# Side-chain swaps in a minibinder against a SpoVT-AbrB domain protein

The target was a SpoVT-AbrB domain-containing protein from Eubacteriales: MPQMNKGGKFIFGKSLIRTDGTLRIPPQAMEEYHIADEGKVYLFTGSKITGGFCVTRKGLLHPSKLGHILDDTPPLLDYSAGSGEFIKYKGRSYCWVEISQEGQILLTKKMMDFLKVRPGMELLSIRSSDIAFTMGAKGPLLEKAENYDGEIPLF

The starting binder had 79 residues: SEEEEIKSFISKSEETIKKIRKIDPEGKSKKFARLVKRFEKLKKGATVPEQSVLKLEKVVIQLQHAEEELKEEKEEANQ

This is the structural model for those sequences.
């Protein structure tokens, strides 16, 4: 590492799910996506390959080709859904949560059960697209990161 | 403060290790032995607070999971 570009993926670092359910988004992902700018982010279920979840924000998602997700789920668009409550849309589930200016989000127990993650897990932060990044809980990139002799920053 | 967090996680780790040794006095768990070795290494190297806090917190969580697994195994064996 530090950037594993094989297959077109960049690794921002790892994030520990802390005892209280909080985790910090790596600073490089924060900077690249300006992910804290709106004070709220969307989380959605990860792929079968990576598990975990993906992160985006309204200003990235709504004007994109995937903006229909928000248009078709008004409680997510206007944040009137309860924070951390997942809404299913076409095979994936989406929620919103607050994010601090330092990049901290809280995963409640319900969210962690739904996402199949738990405190003590290190999620691998991976560039997924120009609008979203992944916090991966499993898969080949995580296995490569765990076997990497160098150091991947932990947040 | 990070120093207070480090002290707390060291104390919690040591407490959990004592509980595990009561459950597994013969030290049969290889998983536990590796966790203790990792904890002792982290304890000696706790001079870089930011990285030490997160790594120690992870070890505390891993020790607590190991304790729960051993308790469940012991309870099943007694039924």
């Amino acid at each position: 590492m530090p950037q594993m570009n094989k297959g077109g993926k960049f690794i921002f670092g790892k994030s520990l799910i802390r005892t209280d359910g909080t985790l910090r988004i790596p600073p490089q992902a924060m900077e690249e996506y300006h992910i804290a700018d709106e004070g709220k982010v969307y989380l959605f279920t990860g792929s079968k390959i990576t598990g975990g979840f993906c992160v985006t924000r309204k200003g990235l998602l709504h004007p994109s080709k995937l903006g229909h997700i928000l248009d078709d789920t008004p409680p997510l668009l206007d944040y009137s859904a309860g924070s951390g409550e997942f809404i299913k849309y076409k095979g994936r589930s989406y929620c919103w949560v607050e994010i601090s200016q330092e990049g901290q989000i809280l995963l409640t127990k319900k969210m962690m059960d739904f996402l199949k993650v738990r405190p003590g897990m290190e999620l691998l932060s991976i560039r997924s697209s120009d609008i979203a990044f992944t916090m991966g809980a499993k898969g080949p990139l995580l296995e490569k990161a765990e076997n990497y002799d160098g150091e991947i920053p932990l947040f | 403060s990070e120093e207070e967090e480090i002290k707390s996680f060291i104390s919690k780790s040591e407490e959990t290790i004592k509980k595990i040794r009561k459950i597994d006095p013969e030290g049969k768990s290889k998983k536990f032995a590796r966790l203790v070795k990792r904890f002792e290494k982290l304890k000696k190297g706790a001079t870089v607070p930011e990285q030490s806090v997160l790594k120690l917190e992870k070890v505390v969580i891993q020790l607590q999971h190991a304790e729960e697994e051993l308790k469940e195994e012991k309870e099943e064996a007694n039924q």

The site combined target strand residues Leu16, Arg18, Gly120 and Glu122 with loop residues Thr19, Arg118, Pro119, Leu154 and Phe155. The binder's third helix lay across it, presenting Leu54, Glu57, Lys58, Ile61 and His65, while Glu5 reached over from the first helix.

Every effect described here rests on a computed assessment of a predicted structure, so neither structures nor outcomes were measured. Each variant was built on and compared with the best design up to that point, called the template.

## His65Val

The modelled interface deteriorated with this swap. Binder His65 had rested against target Arg118, and a short, branched valine may have been unable to reach it. The variant had no reliably predicted pose in which to check that.

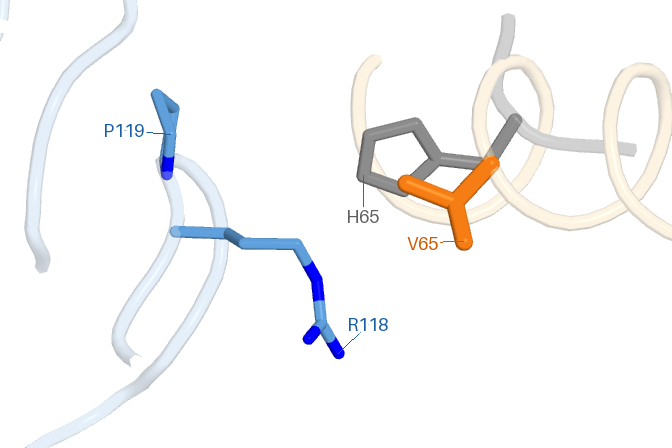
His65Val near target Arg118 and Pro119, with the old side chain in gray, the new one in orange and target residues in blue. In every panel, a dashed line is a polar contact in that particular model; the discussion ignores those that don't recur across predictions.

## Lys58Tyr

Predicted affinity fell sharply. Binder Lys58 had lain against target Leu16 and Glu122 and formed a salt bridge with the latter. The variant could not be placed with confidence, but tyrosine lacks the positive charge for that pairing.

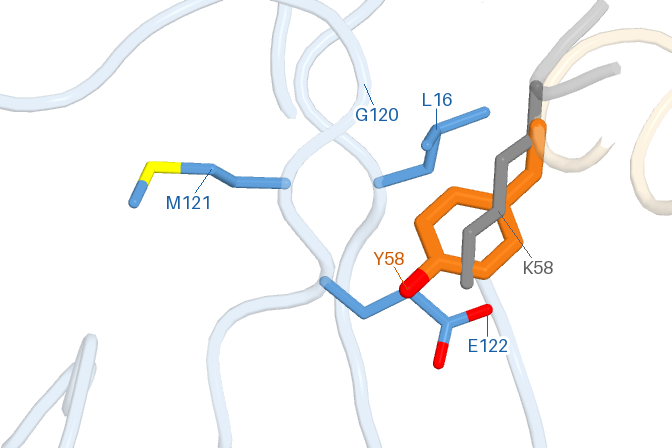
Lys58Tyr with target Leu16, Gly120, Met121 and Glu122.

## Glu50Leu and Lys58Met

Together, these third-helix swaps made the modelled interface deteriorate badly, leaving the binding pose uncertain. Binder Glu50 had no stable target contact in this template, whereas methionine at 58 kept a long chain but removed the charge facing target Glu122. The lost charge was the likelier cause, although neither swap was tested alone.

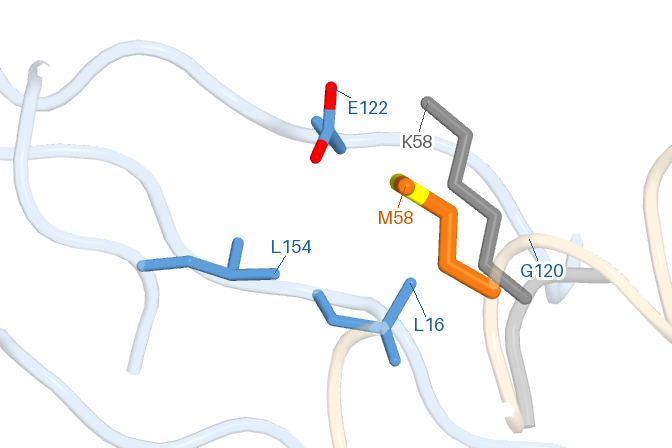
Lys58Met with target Leu16, Gly120, Glu122 and Leu154.

## Glu57Arg

A large fall in predicted affinity followed. Binder Glu57 had packed against target Arg18, formed a salt bridge with it, and hydrogen-bonded to both the backbone and side chain of target Thr19. No dependable pose emerged, but reversing the charge plausibly turned attraction to Arg18 into repulsion.

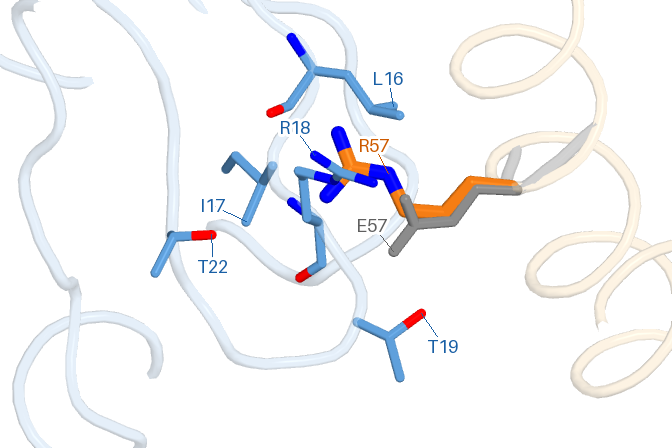
Glu57Arg laid onto the template's pose, near target Leu16, Arg18 and Thr19.

## Leu54Ala

The modelled interface deteriorated severely. Binder Leu54 had nestled among target Leu16, Arg18, Leu154 and Phe155. Alanine's methyl group was probably too small to fill this largely hydrophobic patch, though the variant's own contacts were uncertain.

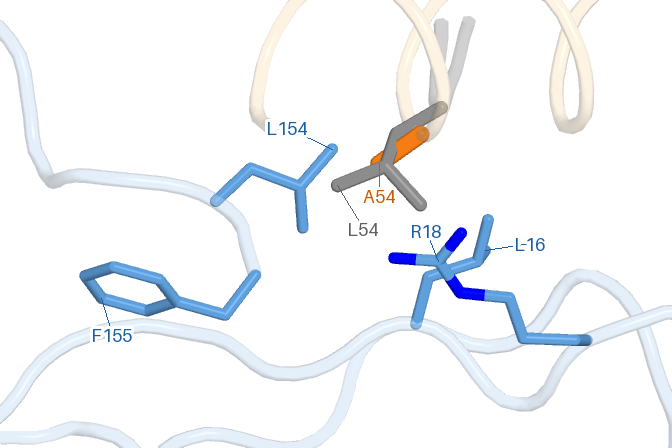
Leu54Ala with target Leu16, Arg18, Leu154 and Phe155.

## His65Tyr

Predicted affinity rose sharply, and this variant became the template. Binder Tyr65 kept the packing against target Arg118 and added a hydrogen bond to the backbone of target Pro119. Taken with the valine result, this suggested that the position rewarded a flat ring with a polar tip that reached far enough.

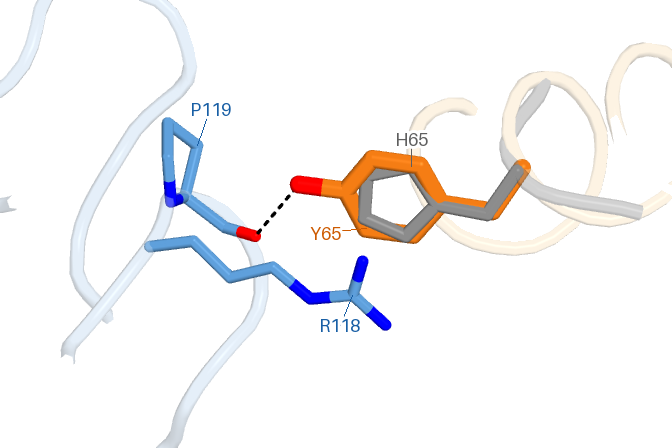
His65Tyr with target Arg118 and Pro119.

## Pro49Ser

The modelled interface improved greatly, so Ser49 was carried forward with Tyr65. Neither proline nor serine held a lasting target contact from this loop just before the third helix. Nearby binder Gln51, however, gained a hydrogen bond to the backbone of target Leu154. Releasing proline's backbone constraint may have let the start of the helix settle more favorably.

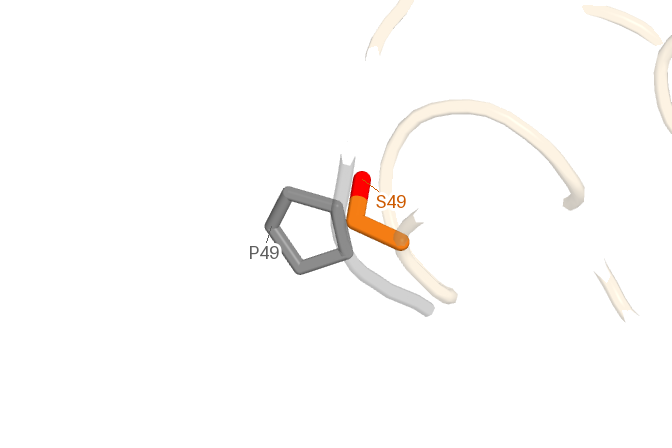
Pro49Ser, with no target residue close enough to be drawn.

## Ser1Asn

Predicted affinity stayed about level, and the template kept Ser1. Neither residue engaged the target consistently from the binder's N-terminus.

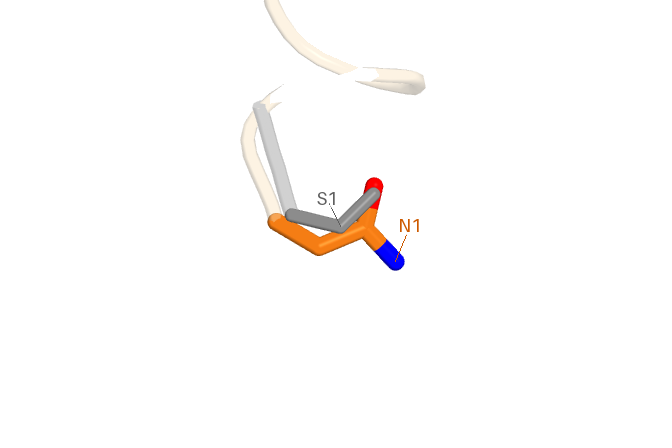
Ser1Asn, with no target residue near enough to show.

## Val53Arg

Here predicted affinity fell. Binder Val53, on the third helix, had only grazed target Arg18, and the new arginine put a second, presumably repulsive, positive charge close to it. Binder Leu54 also lost its packing against Arg18, while binder Glu57 picked up contact with target Leu16.

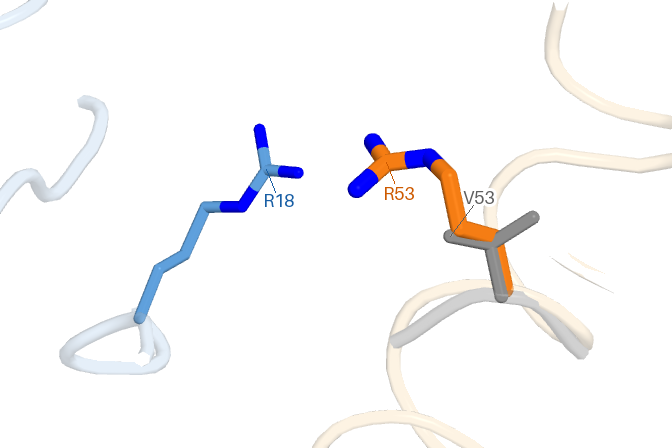
Val53Arg beside target Arg18.

## Glu50Met and Gln62Leu

The modelled interface improved, and both swaps joined the template. Binder Glu50 had by now formed a salt bridge with target Arg24, which Met50 gave up for a light touch on target Arg18. Farther along the same helix, neither Gln62 nor Leu62 made a stable target contact. The contacts did not explain the gain, and neither swap could be credited alone.

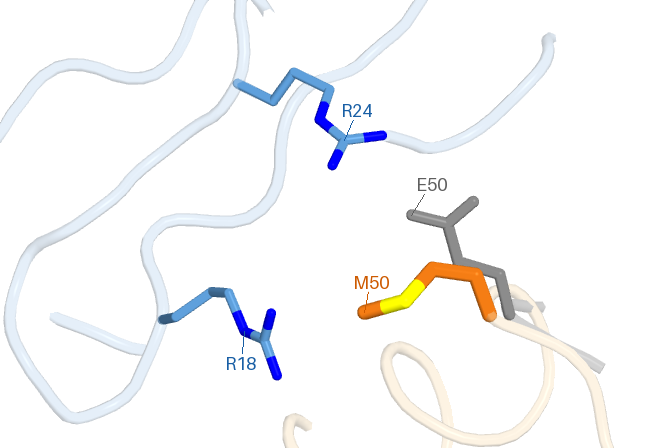
Glu50Met with target Arg18 and Arg24.

## Ile61Tyr

This swap brought a steep fall in predicted affinity. Binder Ile61 had sat against target Pro119 and Gly120. Tyrosine kept those contacts and added a hydrogen bond to target Thr19, while binder Glu57 gained packing on target Leu16. The contacts alone did not account for the loss, though the bulky ring may have fitted poorly so close to the target backbone.

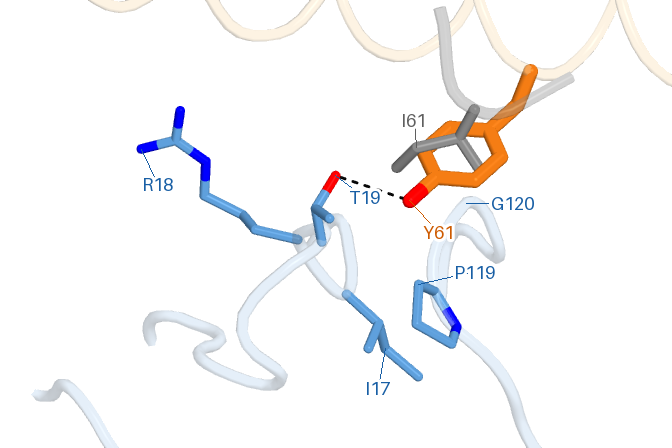
Ile61Tyr near target Thr19, Pro119 and Gly120.

## Glu57His

The modelled interface deteriorated. Binder His57 kept the hydrogen bonds to target Thr19 and packed against target Leu16 and Arg18, but made no salt bridge. Arg18 also lost its salt bridge with binder Glu5 and its packing with binder Leu54. Along with the arginine result, this pointed to a preference for negative charge at 57.

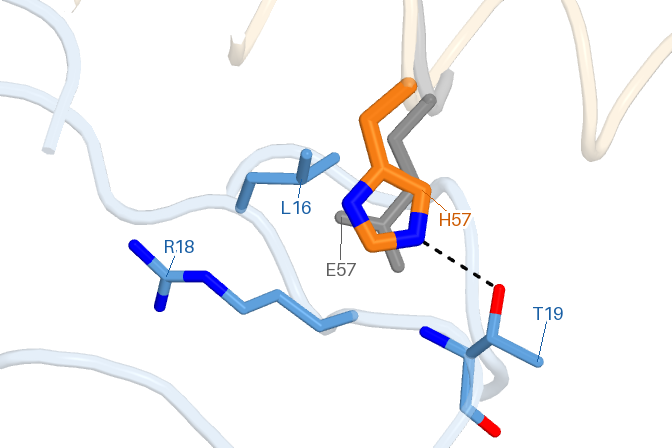
Glu57His with target Leu16, Arg18 and Thr19.

## Glu5Ile

Predicted affinity was essentially unchanged, and Glu5 stayed in the template. Isoleucine gave up the salt bridge to target Arg18 and made no persistent contact in its place. That bridge therefore seemed dispensable, perhaps because binder Glu57 already paired with the same arginine.

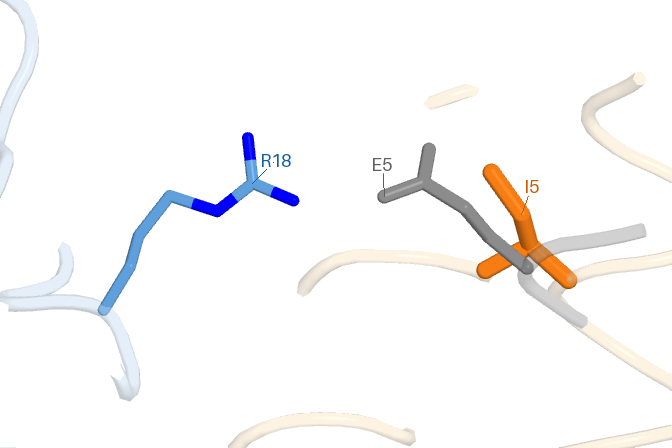
Glu5Ile with target Arg18.

## Leu42Asn

The modelled interface held about steady, and the swap was not carried forward. This position lay in the binder's second helix, where neither side chain maintained contact with the target.

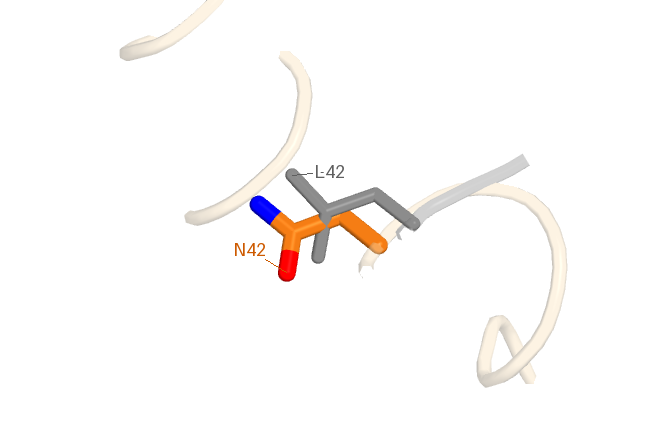
Leu42Asn, with no target residue within drawing range.

## Lys58Asn

Predicted affinity fell a long way. Binder Asn58 still touched target Leu16, but a hydrogen bond replaced the salt bridge and packing with target Glu122. Every variant that removed this lysine fared much worse, suggesting that its charge, carried on a long chain, mattered.

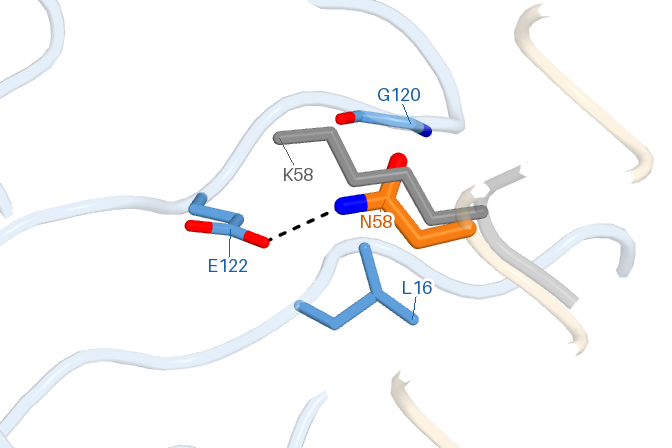
Lys58Asn with target Leu16, Gly120 and Glu122.

## Glu5Trp and Leu54Val

With this pair, the modelled interface deteriorated heavily. Binder Trp5 only brushed target Arg18, where glutamate had made a salt bridge. Binder Val54 retained target Leu154 but lost Leu16, Arg18 and Phe155. The earlier swaps at these positions made the shorter side chain at 54 the main suspect, although a cost from tryptophan could not be excluded.

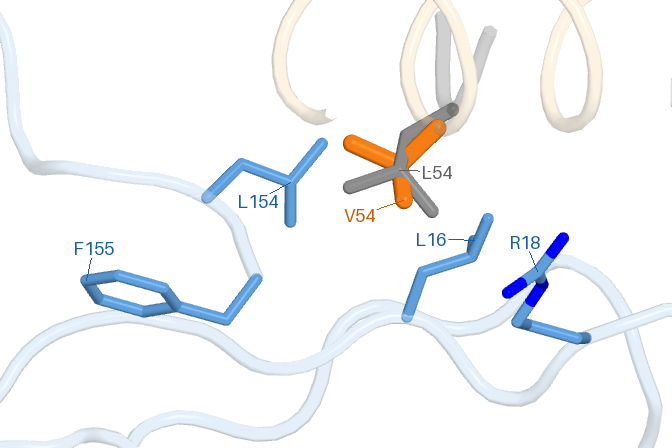
Leu54Val with target Leu16, Arg18, Leu154 and Phe155.

## The final design and what the target wants

The best design carried Pro49Ser, Glu50Met, Gln62Leu and His65Tyr: SEEEEIKSFISKSEETIKKIRKIDPEGKSKKFARLVKRFEKLKKGATVSMQSVLKLEKVVILLQYAEEELKEEKEEANQ

Its interface was modelled with confidence, and its predicted affinity stood far above that of the starting binder.

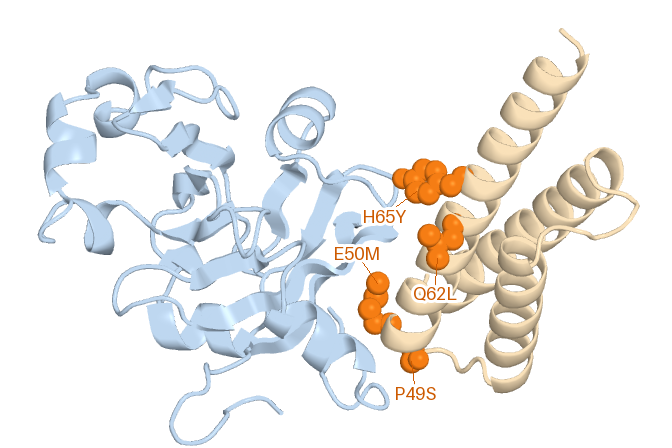
The whole final complex, with the target in pale blue, the binder in pale orange and side chains that differ from the start as orange spheres.

The predictions favored an interface carried by the binder's third helix. Leucine at 54 covered the patch around target Leu16, Leu154 and Phe155, and isoleucine at 61 fitted against target Pro119 and Gly120. Between them, glutamate at 57 met target Arg18 and Thr19, and lysine at 58 paired with target Glu122. Tyrosine at 65 offered a ring to target Arg118 and a hydrogen bond to the Pro119 backbone. Outside this core, the predictions preferred serine to proline at binder position 49 and favored Met50 and Leu62 as a pair, while the single swaps at 1, 5 and 42 made little difference.

On the same computed evidence, the things to avoid in the binder were shorter side chains at 54 or 65, a bulky ring at 61, loss of the charge at 57 or 58, and a positive charge beside target Arg18.